The target is an archaeal cobalt chelatase.

Target sequence: MKDIDSLASMYVCDSCCCGNTEKGHKEVPVNKLKIAWKKEKLDKKVNLIISNCLGYCSLHNVTMLKNGSKKTWIGKLNSREHFEAVITWAHSVAEFGNKAKLPNILVPHLFLPSDI

Starting nanobody, numbered sequentially along the chain: QVQLVESGGGLVQAGGSLRLSCAASGFTVSDYVVGWYRQAPGKEREFVAAIWPRDDVTYYADSVKGRFTISRDNAKNTVYLQMNSLKPEDTAVYYCAVRRLYFYSGGEARTYWGQGTQVTVSS

The predicted pose of the binder on its target:
């Protein structure tokens, strides 16, 4: 039996300080992400979880990948290219699992919760 | 219209090197996952290497790590596979393939394949 609990999960916040254009934050493209997940069959390999808030409001648009016990946090996502890279990242996770590499455009956006 | 043309295959002695090219037309190669796959007679097609869009993140099959290098030249819209330390086991038809990672229209996600180029490694 395929163990759905073993799927990686990508948490994308869309509320609180995420997507708040009144504060100058970029809109989070939730609909585009959902469409990409479905049309590209990502939903069978990586869970997309749209969350109201993931914390870390000073980093505004935050995304977290949970893969087993490993959590990878990125923040300050402020361009179309960043959100396209989240989709690219999800594909690499779907294909390569724990060997998946973070897209280089997202590397400067990594943060450790302990440093906040 | 997507077109992929592989070149650079041929006969080479074990220990030798070849460089395969995959020239693309009809799309910008850096926007797609571009991969090399190979199929030996009587075997299923297997993954060799891939380069991911825009970021030059690369992946390799374990059997070729350290010997093969995939790269992209955006100015020439071409992806390369440098194959060093070739072994008879590398003998196969090598295919270039491109794949969209996400799709915004009502059509299907598609993989586009080149015609293949033969690599034969003699002992």
């Amino acid at each position: 039996m395929k163990d759905i609990d073993s799927l990686a999960s990508m948490y994308v916040c869309d509320s609180c300080c995420c997507g708040n254009t009144e504060k100058g934050h970029k809109e989070v493209p939730v609909n585009k992400l959902k469409i990409a997940w479905k049309k590209e069959k990502l939903d069978k390999k990586v869970n997309l979880i749209i969350s109201n808030c993931l914390g870390y409001c000073s980093l505004h648009n935050v995304t977290m990948l949970k893969n087993g016990s490993k959590k990878t946090w990125i923040g300050k996502l402020n361009s179309r290219e960043h959100f396209e890279a989240v989709i690219t990242w999800a594909h690499s996770v779907a294909e390569f699992g724990n060997k998946a590499k973070l897209p280089n455009i997202l590397v400067p956006h990594l943060f450790l919760p302990s440093d906040i | 219209q997507v077109q992929l043309v592989e070149s650079g295959g041929g006969l080479v002695q074990a220990g030798g090197s070849l460089r395969l090219s995959c020239a693309a037309s009809g799309f910008t190669v850096s926007d797609y996952v571009v991969g090399w796959y190979r199929q030996a007679p009587g075997k299923e097609r297997e993954f060799v290497a891939a380069i991911w869009p825009r970021d030059d993140v690369t992946y390799y099959a374990d059997s070729v790590k350290g010997r093969f290098t995939i790269s992209r030249d955006n100015a020439k819209n071409t992806v390369y596979l440098q194959m060093n330390s070739l072994k008879p086991e590398d003998t196969a038809v090598y295919y270039c393939a491109v794949r969209r990672l996400y799709f915004y229209s009502g059509g299907e996600a598609r993989t586009y394949w080149g015609q293949g180029t033969q690599v034969t490694v003699s002992s």

Every structure and outcome here is a computed prediction, and none rests on a binding measurement.

What does Y59V do in the binder's CDR2?

Prediction: The modelled interface deteriorates sharply. Tyr59 lies against the target's Phe96, Ala100 and Lys101 and hydrogen-bonds to the Lys101 backbone. With valine, no reliable pose emerges, probably because a short, branched side chain can neither span that surface nor supply the bond.

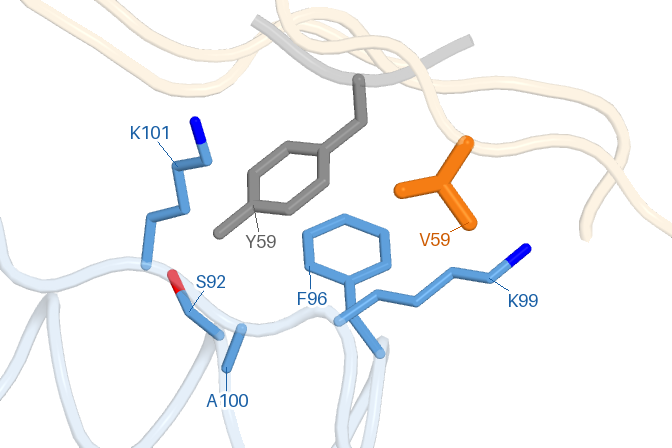
Y59V near target Phe96, Ala100 and Lys101, with the old side chain gray, the new one orange and target residues blue. Here and below, any dashes link polar atoms that lie close in one sampled model; only those that persist from model to model count as bonds in the text.

What about L101Q, in CDR3?

Prediction: Predicted affinity falls steeply. The binder's Leu101 rests on the target's His91, while the glutamine variant cannot be placed with confidence. A polar amide seems a poor replacement for hydrocarbon against that ring.

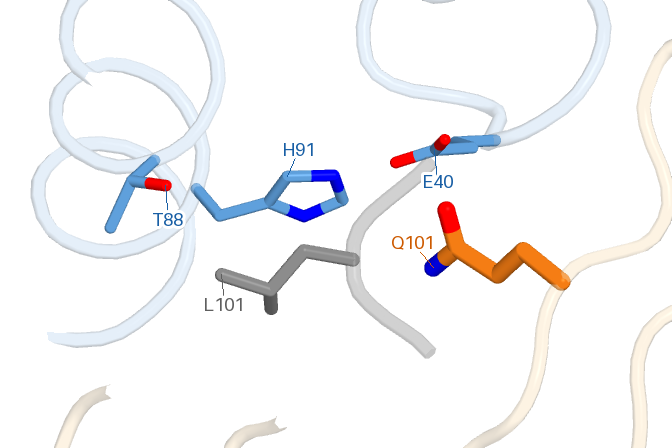
L101Q overlaid on the earlier pose, near target Glu40, Thr88 and His91.

How does Y59R+L101F fare?

Prediction: It ranks far lower. The pair replaces both the tyrosine on target Phe96 and the leucine on target His91, and the binding mode becomes uncertain. This trial cannot apportion the loss, and the starting sequence remains the working design.

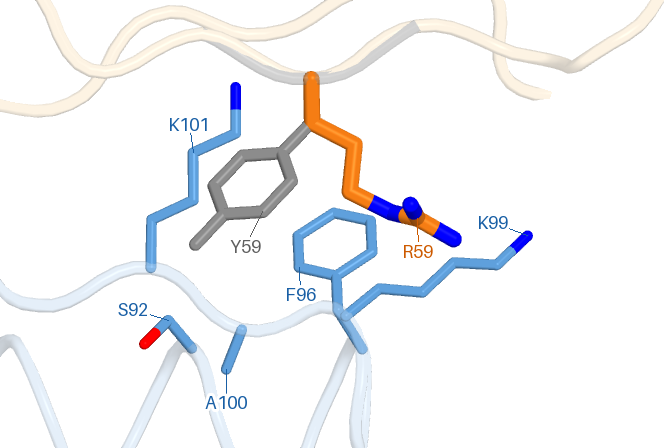
Y59R overlaid on the earlier pose, near target Phe96, Ala100 and Lys101.

What follows from Y104F, which removes a hydroxyl in CDR3?

Prediction: The modelled interface improves. Tyr104 only grazes the target's Glu84, whereas phenylalanine settles against Glu84 and Thr88, perhaps because a plain ring is easier to bury on this helix. The binder's Tyr59 also reaches target Ser92, its Leu101 meets Glu40, and its Phe103 backbone hydrogen-bonds to Lys32. Y104F enters the working design.

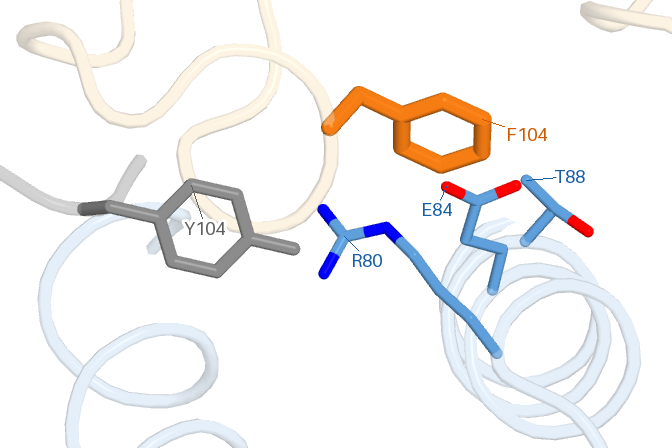
Y104F near target Arg80, Glu84 and Thr88, with the old binder overlaid on the new pose.

What happens with G107Y, further along CDR3?

Prediction: A predicted gain results, and Tyr107 is kept. Neither glycine nor tyrosine holds a lasting contact with the target, so any effect is presumably indirect, perhaps through loop shape. The binder's Phe103 gains target Thr88 and its Phe104 gains Pro29 and Lys32, while its Pro53, Tyr59 and Leu101 lose Thr88, Ser92 and Glu40, respectively.

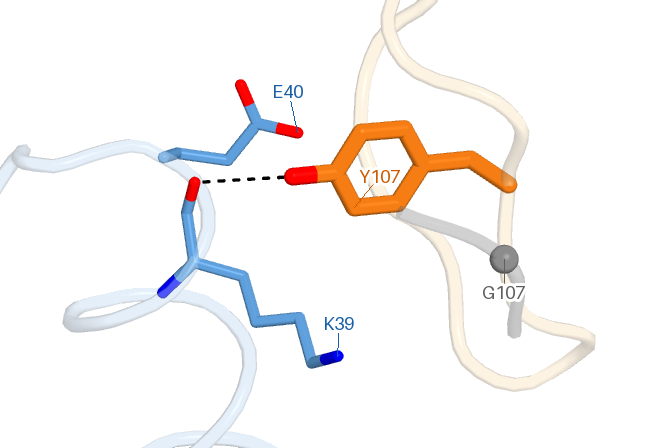
G107Y with target Lys39 and Glu40.

Where does R54H, in CDR2, leave the design?

Prediction: It ranks lower than the working design. Arg54 forms a salt bridge with the target's Glu84, and histidine, shorter and mostly uncharged, makes no persistent contact. The binder's Trp52 also loses its hydrogen bonds to target Thr88 and Ser92, suggesting that the bridge helps seat the loop.

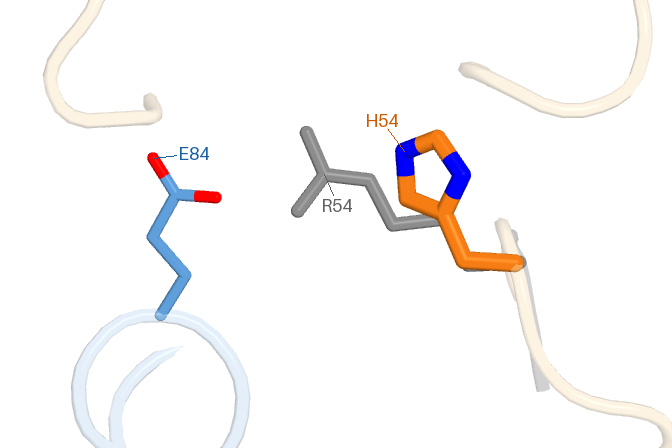
R54H with target Glu84.

What is the effect of F104H?

Prediction: The predicted loss is large. In the working design, Phe104 nestles among the target's Pro29, Lys32, Leu33, Arg80, Phe83, Glu84 and Ile87. Histidine yields no dependable pose, and its smaller, more polar ring probably suits this largely hydrophobic patch poorly.

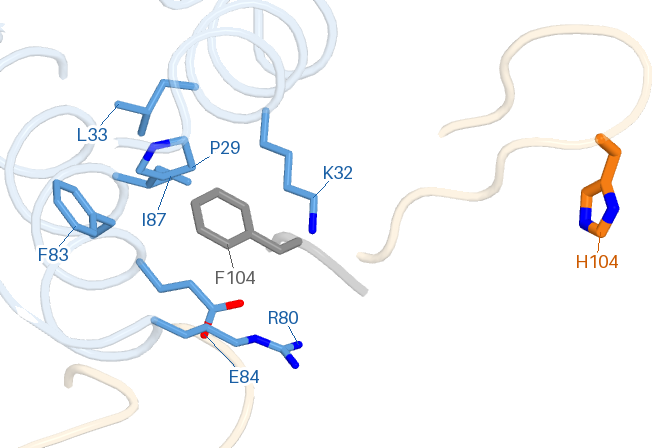
F104H overlaid on the earlier pose, near target Leu33, Phe83 and Ile87.

How does the CDR3 pair Y102R+F104L compare?

Prediction: Predicted affinity drops heavily. The binder's Tyr102 covers target Ile35, Ala36, Lys39 and Glu40, and its backbone hydrogen-bonds to Glu40. With both this ring and that of Phe104 gone, the model finds no convincing complex. Lost aromatic packing is a plausible cause, though either substitution could be responsible.

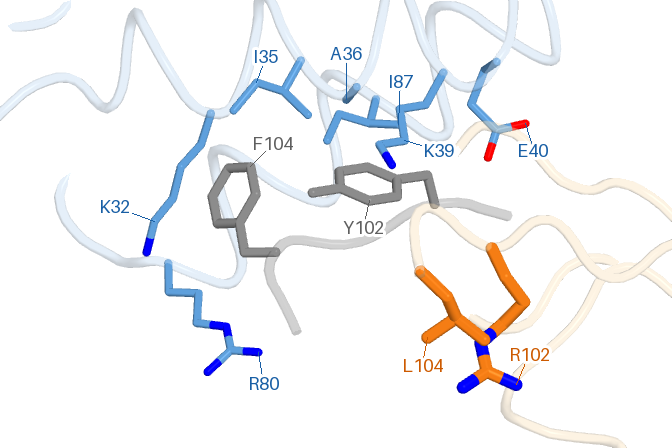
Y102R+F104L overlaid on the earlier pose, near target Ile35, Ala36, Glu40 and Ile87.

What does D55T bring to CDR2?

Prediction: The modelled interface deteriorates markedly. Asp55 sits against the target's Pro103 and Asn104, hydrogen-bonding to Asn104 and the Ile105 backbone. Threonine merely brushes target Ala85 and Thr88, the pose shifts, and the binder's Trp52 loses its hydrogen bonds. The carboxylate, a good acceptor for backbone amides, appears to hold the loop in register.

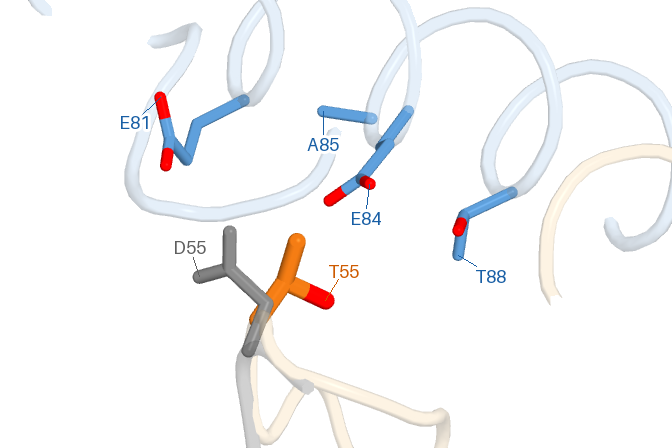
D55T near target Ala85 and Thr88, with the old binder overlaid on the new pose.

And W52G, in the same loop?

Prediction: This variant ranks far lower. Trp52 spreads across the target's Thr88, His91, Ser92, Glu95 and Phe96, with hydrogen bonds to Ser92 and the Thr88 backbone. Glycine offers no side chain for either job, which likely explains why no trustworthy pose remains.

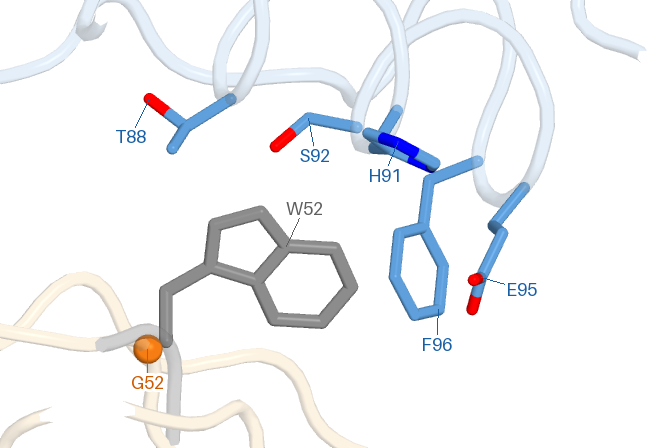
W52G overlaid on the earlier pose, near target Thr88, His91, Ser92 and Phe96.

What comes of reversing a charge with R54D?

Prediction: Predicted affinity falls sharply. The binder's salt bridge to target Glu84 gives way to an unresolved binding mode. Aspartate would put one negative charge near another, and that repulsion may be why it costs more than histidine does.

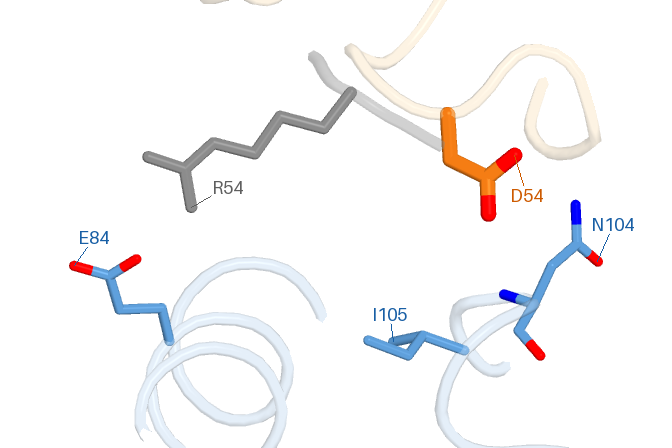
R54D overlaid on the earlier pose, near target Glu84.

What does V33I+V57I do, adding a carbon each to CDR1 and CDR2?

Prediction: The design ranks higher, and both substitutions carry forward. The binder's Ile33 reaches target His91, where valine had no stable contact, and Ile57 adds target Pro103 to valine's contact with Lys101. The binder's Pro53, Tyr59 and Leu101 regain the contacts lost with G107Y, although the salt bridge from its Asp62 to target Lys99 disappears. Fuller packing may explain the gain, but neither isoleucine can claim it alone.

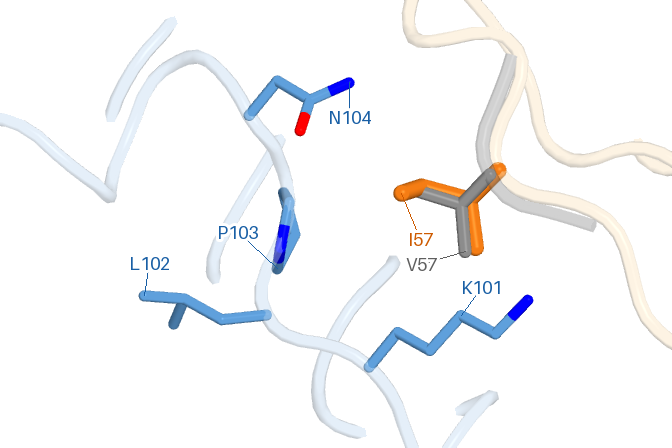
V57I with target Lys101 and Pro103.

How does CDR3 respond to F103E+A109H?

Prediction: A large predicted loss follows. In the current model, it is the binder's Phe103 that occupies the patch around target Leu33, Ala36, Phe83 and Ile87, while Ala109 touches Glu40. Glu103 only skims target Glu84, His109 scarcely meets Glu40, and the binder's Ile33 and Trp52 lose His91. A charge seems ill suited to that hydrophobic patch, but the histidine may contribute too.

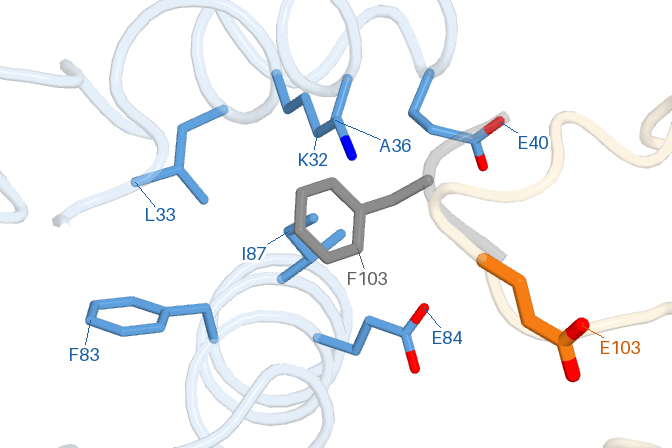
F103E with target Leu33, Phe83, Glu84 and Ile87.

What happens when Y59D puts an acid in CDR2?

Prediction: The modelled interface deteriorates severely. Tyr59 now hydrogen-bonds to target Ser92 as well as the Lys101 backbone, while still covering Phe96 and Ala100. Aspartate, like valine, leaves no credible pose, suggesting that the ring and hydroxyl matter more than a charge complementary to the nearby lysines.

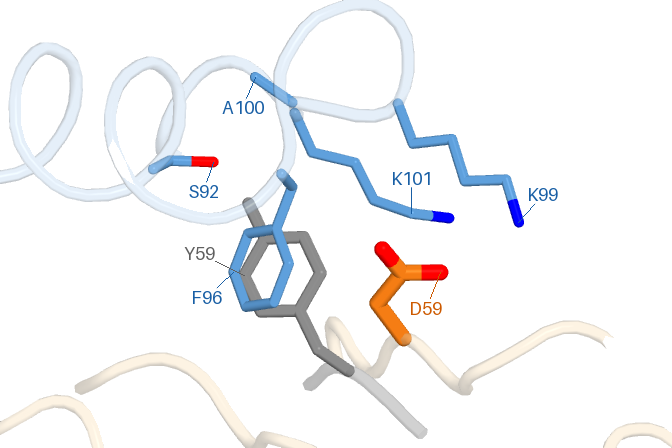
Y59D with target Ser92, Phe96, Lys99 and Lys101.

Where does I33L+A109Y land?

Prediction: It lands far lower in the ranking. Leucine at binder position 33 loses isoleucine's contact with target His91, and Tyr109 hardly touches the Glu40 that alanine packs against. The binder's Arg99 gains a salt bridge to Glu40, but its Pro53, Tyr59 and Leu101 each lose packing. Altered branching at 33 or added bulk at 109 could be the cause.

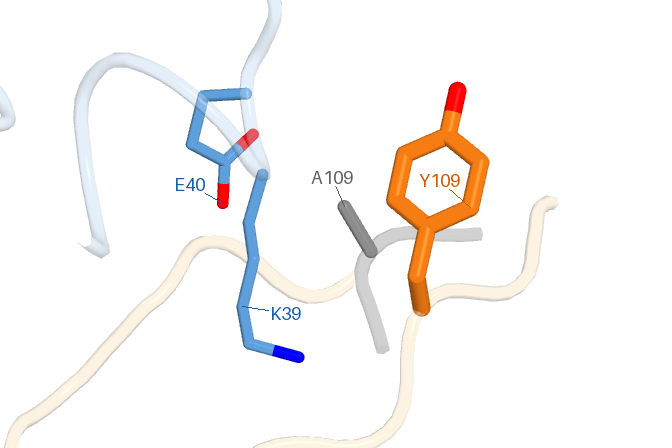
A109Y with target Lys39 and Glu40.

What is the result of I57Y+R99N, across CDR2 and CDR3?

Prediction: Predicted affinity falls a long way. The binder's Ile57 fits against target Lys101 and Pro103, and its Arg99 forms a salt bridge with Glu95. The variant has no well-defined pose, which could reflect crowding by tyrosine, the lost charge, or both.

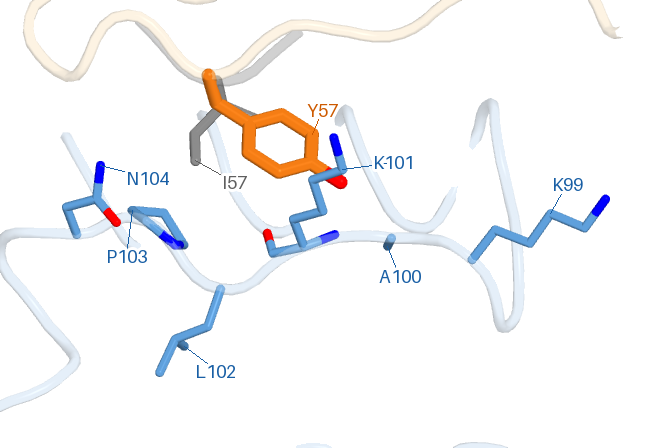
I57Y overlaid on the earlier pose, near target Lys101 and Pro103.

What does R99Y do by itself?

Prediction: The predicted loss is substantial. Tyrosine cannot reproduce the binder's salt bridge to target Glu95, and the complex becomes uncertain. This points to a need for positive charge here, so R99N may have contributed to the preceding result.

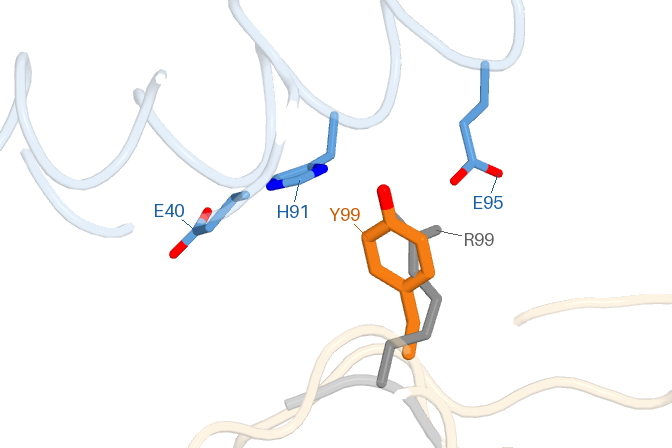
R99Y overlaid on the earlier pose, near target Glu40, His91 and Glu95.

How does R54N+F104I perform?

Prediction: It ranks well below the working design, by a wide margin. The binder's Arg54 pairs with target Glu84, and its Phe104 now leans on Glu84 and Thr88. Removing the charge and the ring together leaves no reliable placement. That agrees with earlier losses at both positions, without separating their effects.

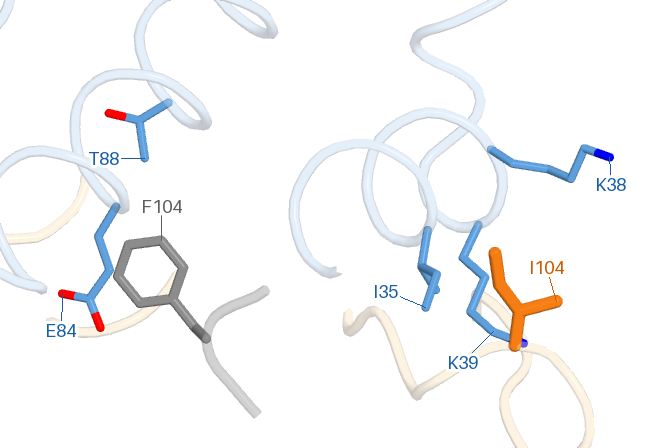
F104I overlaid on the earlier pose, near target Glu84 and Thr88.

What does L101F do on its own?

Prediction: Predicted affinity falls. Phenylalanine keeps the contacts that the binder's Leu101 makes with target Glu40 and His91, while its Tyr59 loses packing on Ser92. These contacts do little to explain the decline. The loss is milder than with Y59R+L101F, which suggests a cost from Y59R, although the background sequence differs.

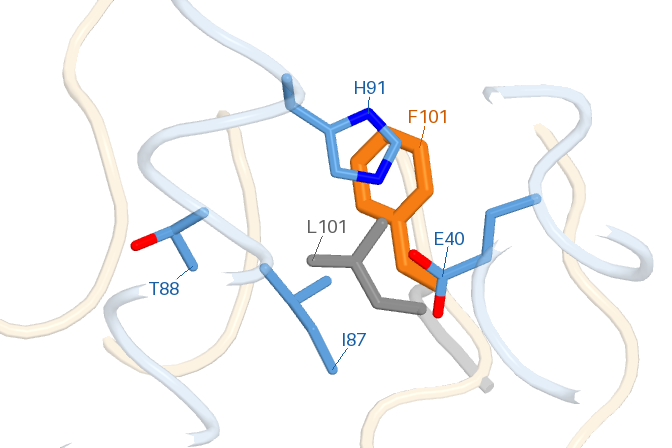
L101F with target Glu40, Ile87, Thr88 and His91.

The best design overall carries V33I+V57I+Y104F+G107Y. It ranks far higher than the start, and its interface is modelled with confidence.

Final sequence: QVQLVESGGGLVQAGGSLRLSCAASGFTVSDYIVGWYRQAPGKEREFVAAIWPRDDITYYADSVKGRFTISRDNAKNTVYLQMNSLKPEDTAVYYCAVRRLYFFSGYEARTYWGQGTQVTVSS

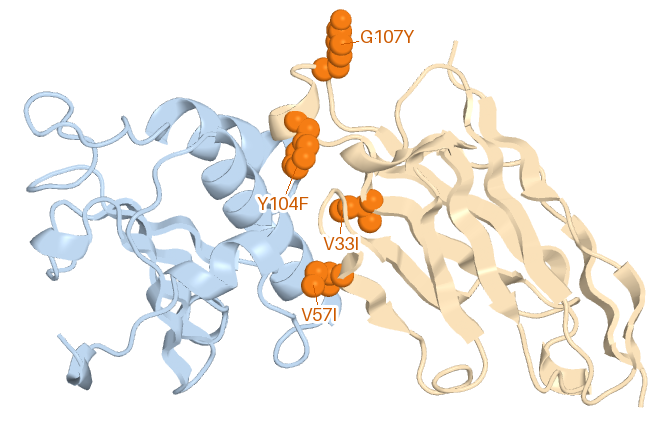
The final complex, with the target pale blue, the binder pale orange and side chains that differ from the start as orange spheres.

What, then, does this target want from a binder? The predictions favor aromatic packing and hydrogen bonding along the target helix from Thr88 to Phe96, supplied by the binder's Trp52 and Tyr59. They favor arginines at binder positions 54 and 99, opposite target Glu84 and Glu95, and aspartate at 55 to hydrogen-bond with target Asn104.

In CDR3, they favor leucine at 101 against target His91 and phenylalanine at 104. The binder's Tyr102 and Phe103 cover the target surface around Ala36, Phe83 and Ile87, though each was changed only as part of a pair. Isoleucines at binder positions 33 and 57 are favored together, and Tyr107 appears to help indirectly.

The predictions argue against shrinking the binder's Trp52 or Tyr59, neutralizing or reversing either arginine, replacing Asp55 with threonine, or putting polar side chains at 101 and 104. Added bulk is no general remedy either: phenylalanine at 101 ranks lower, as do both variants with a larger residue at 109.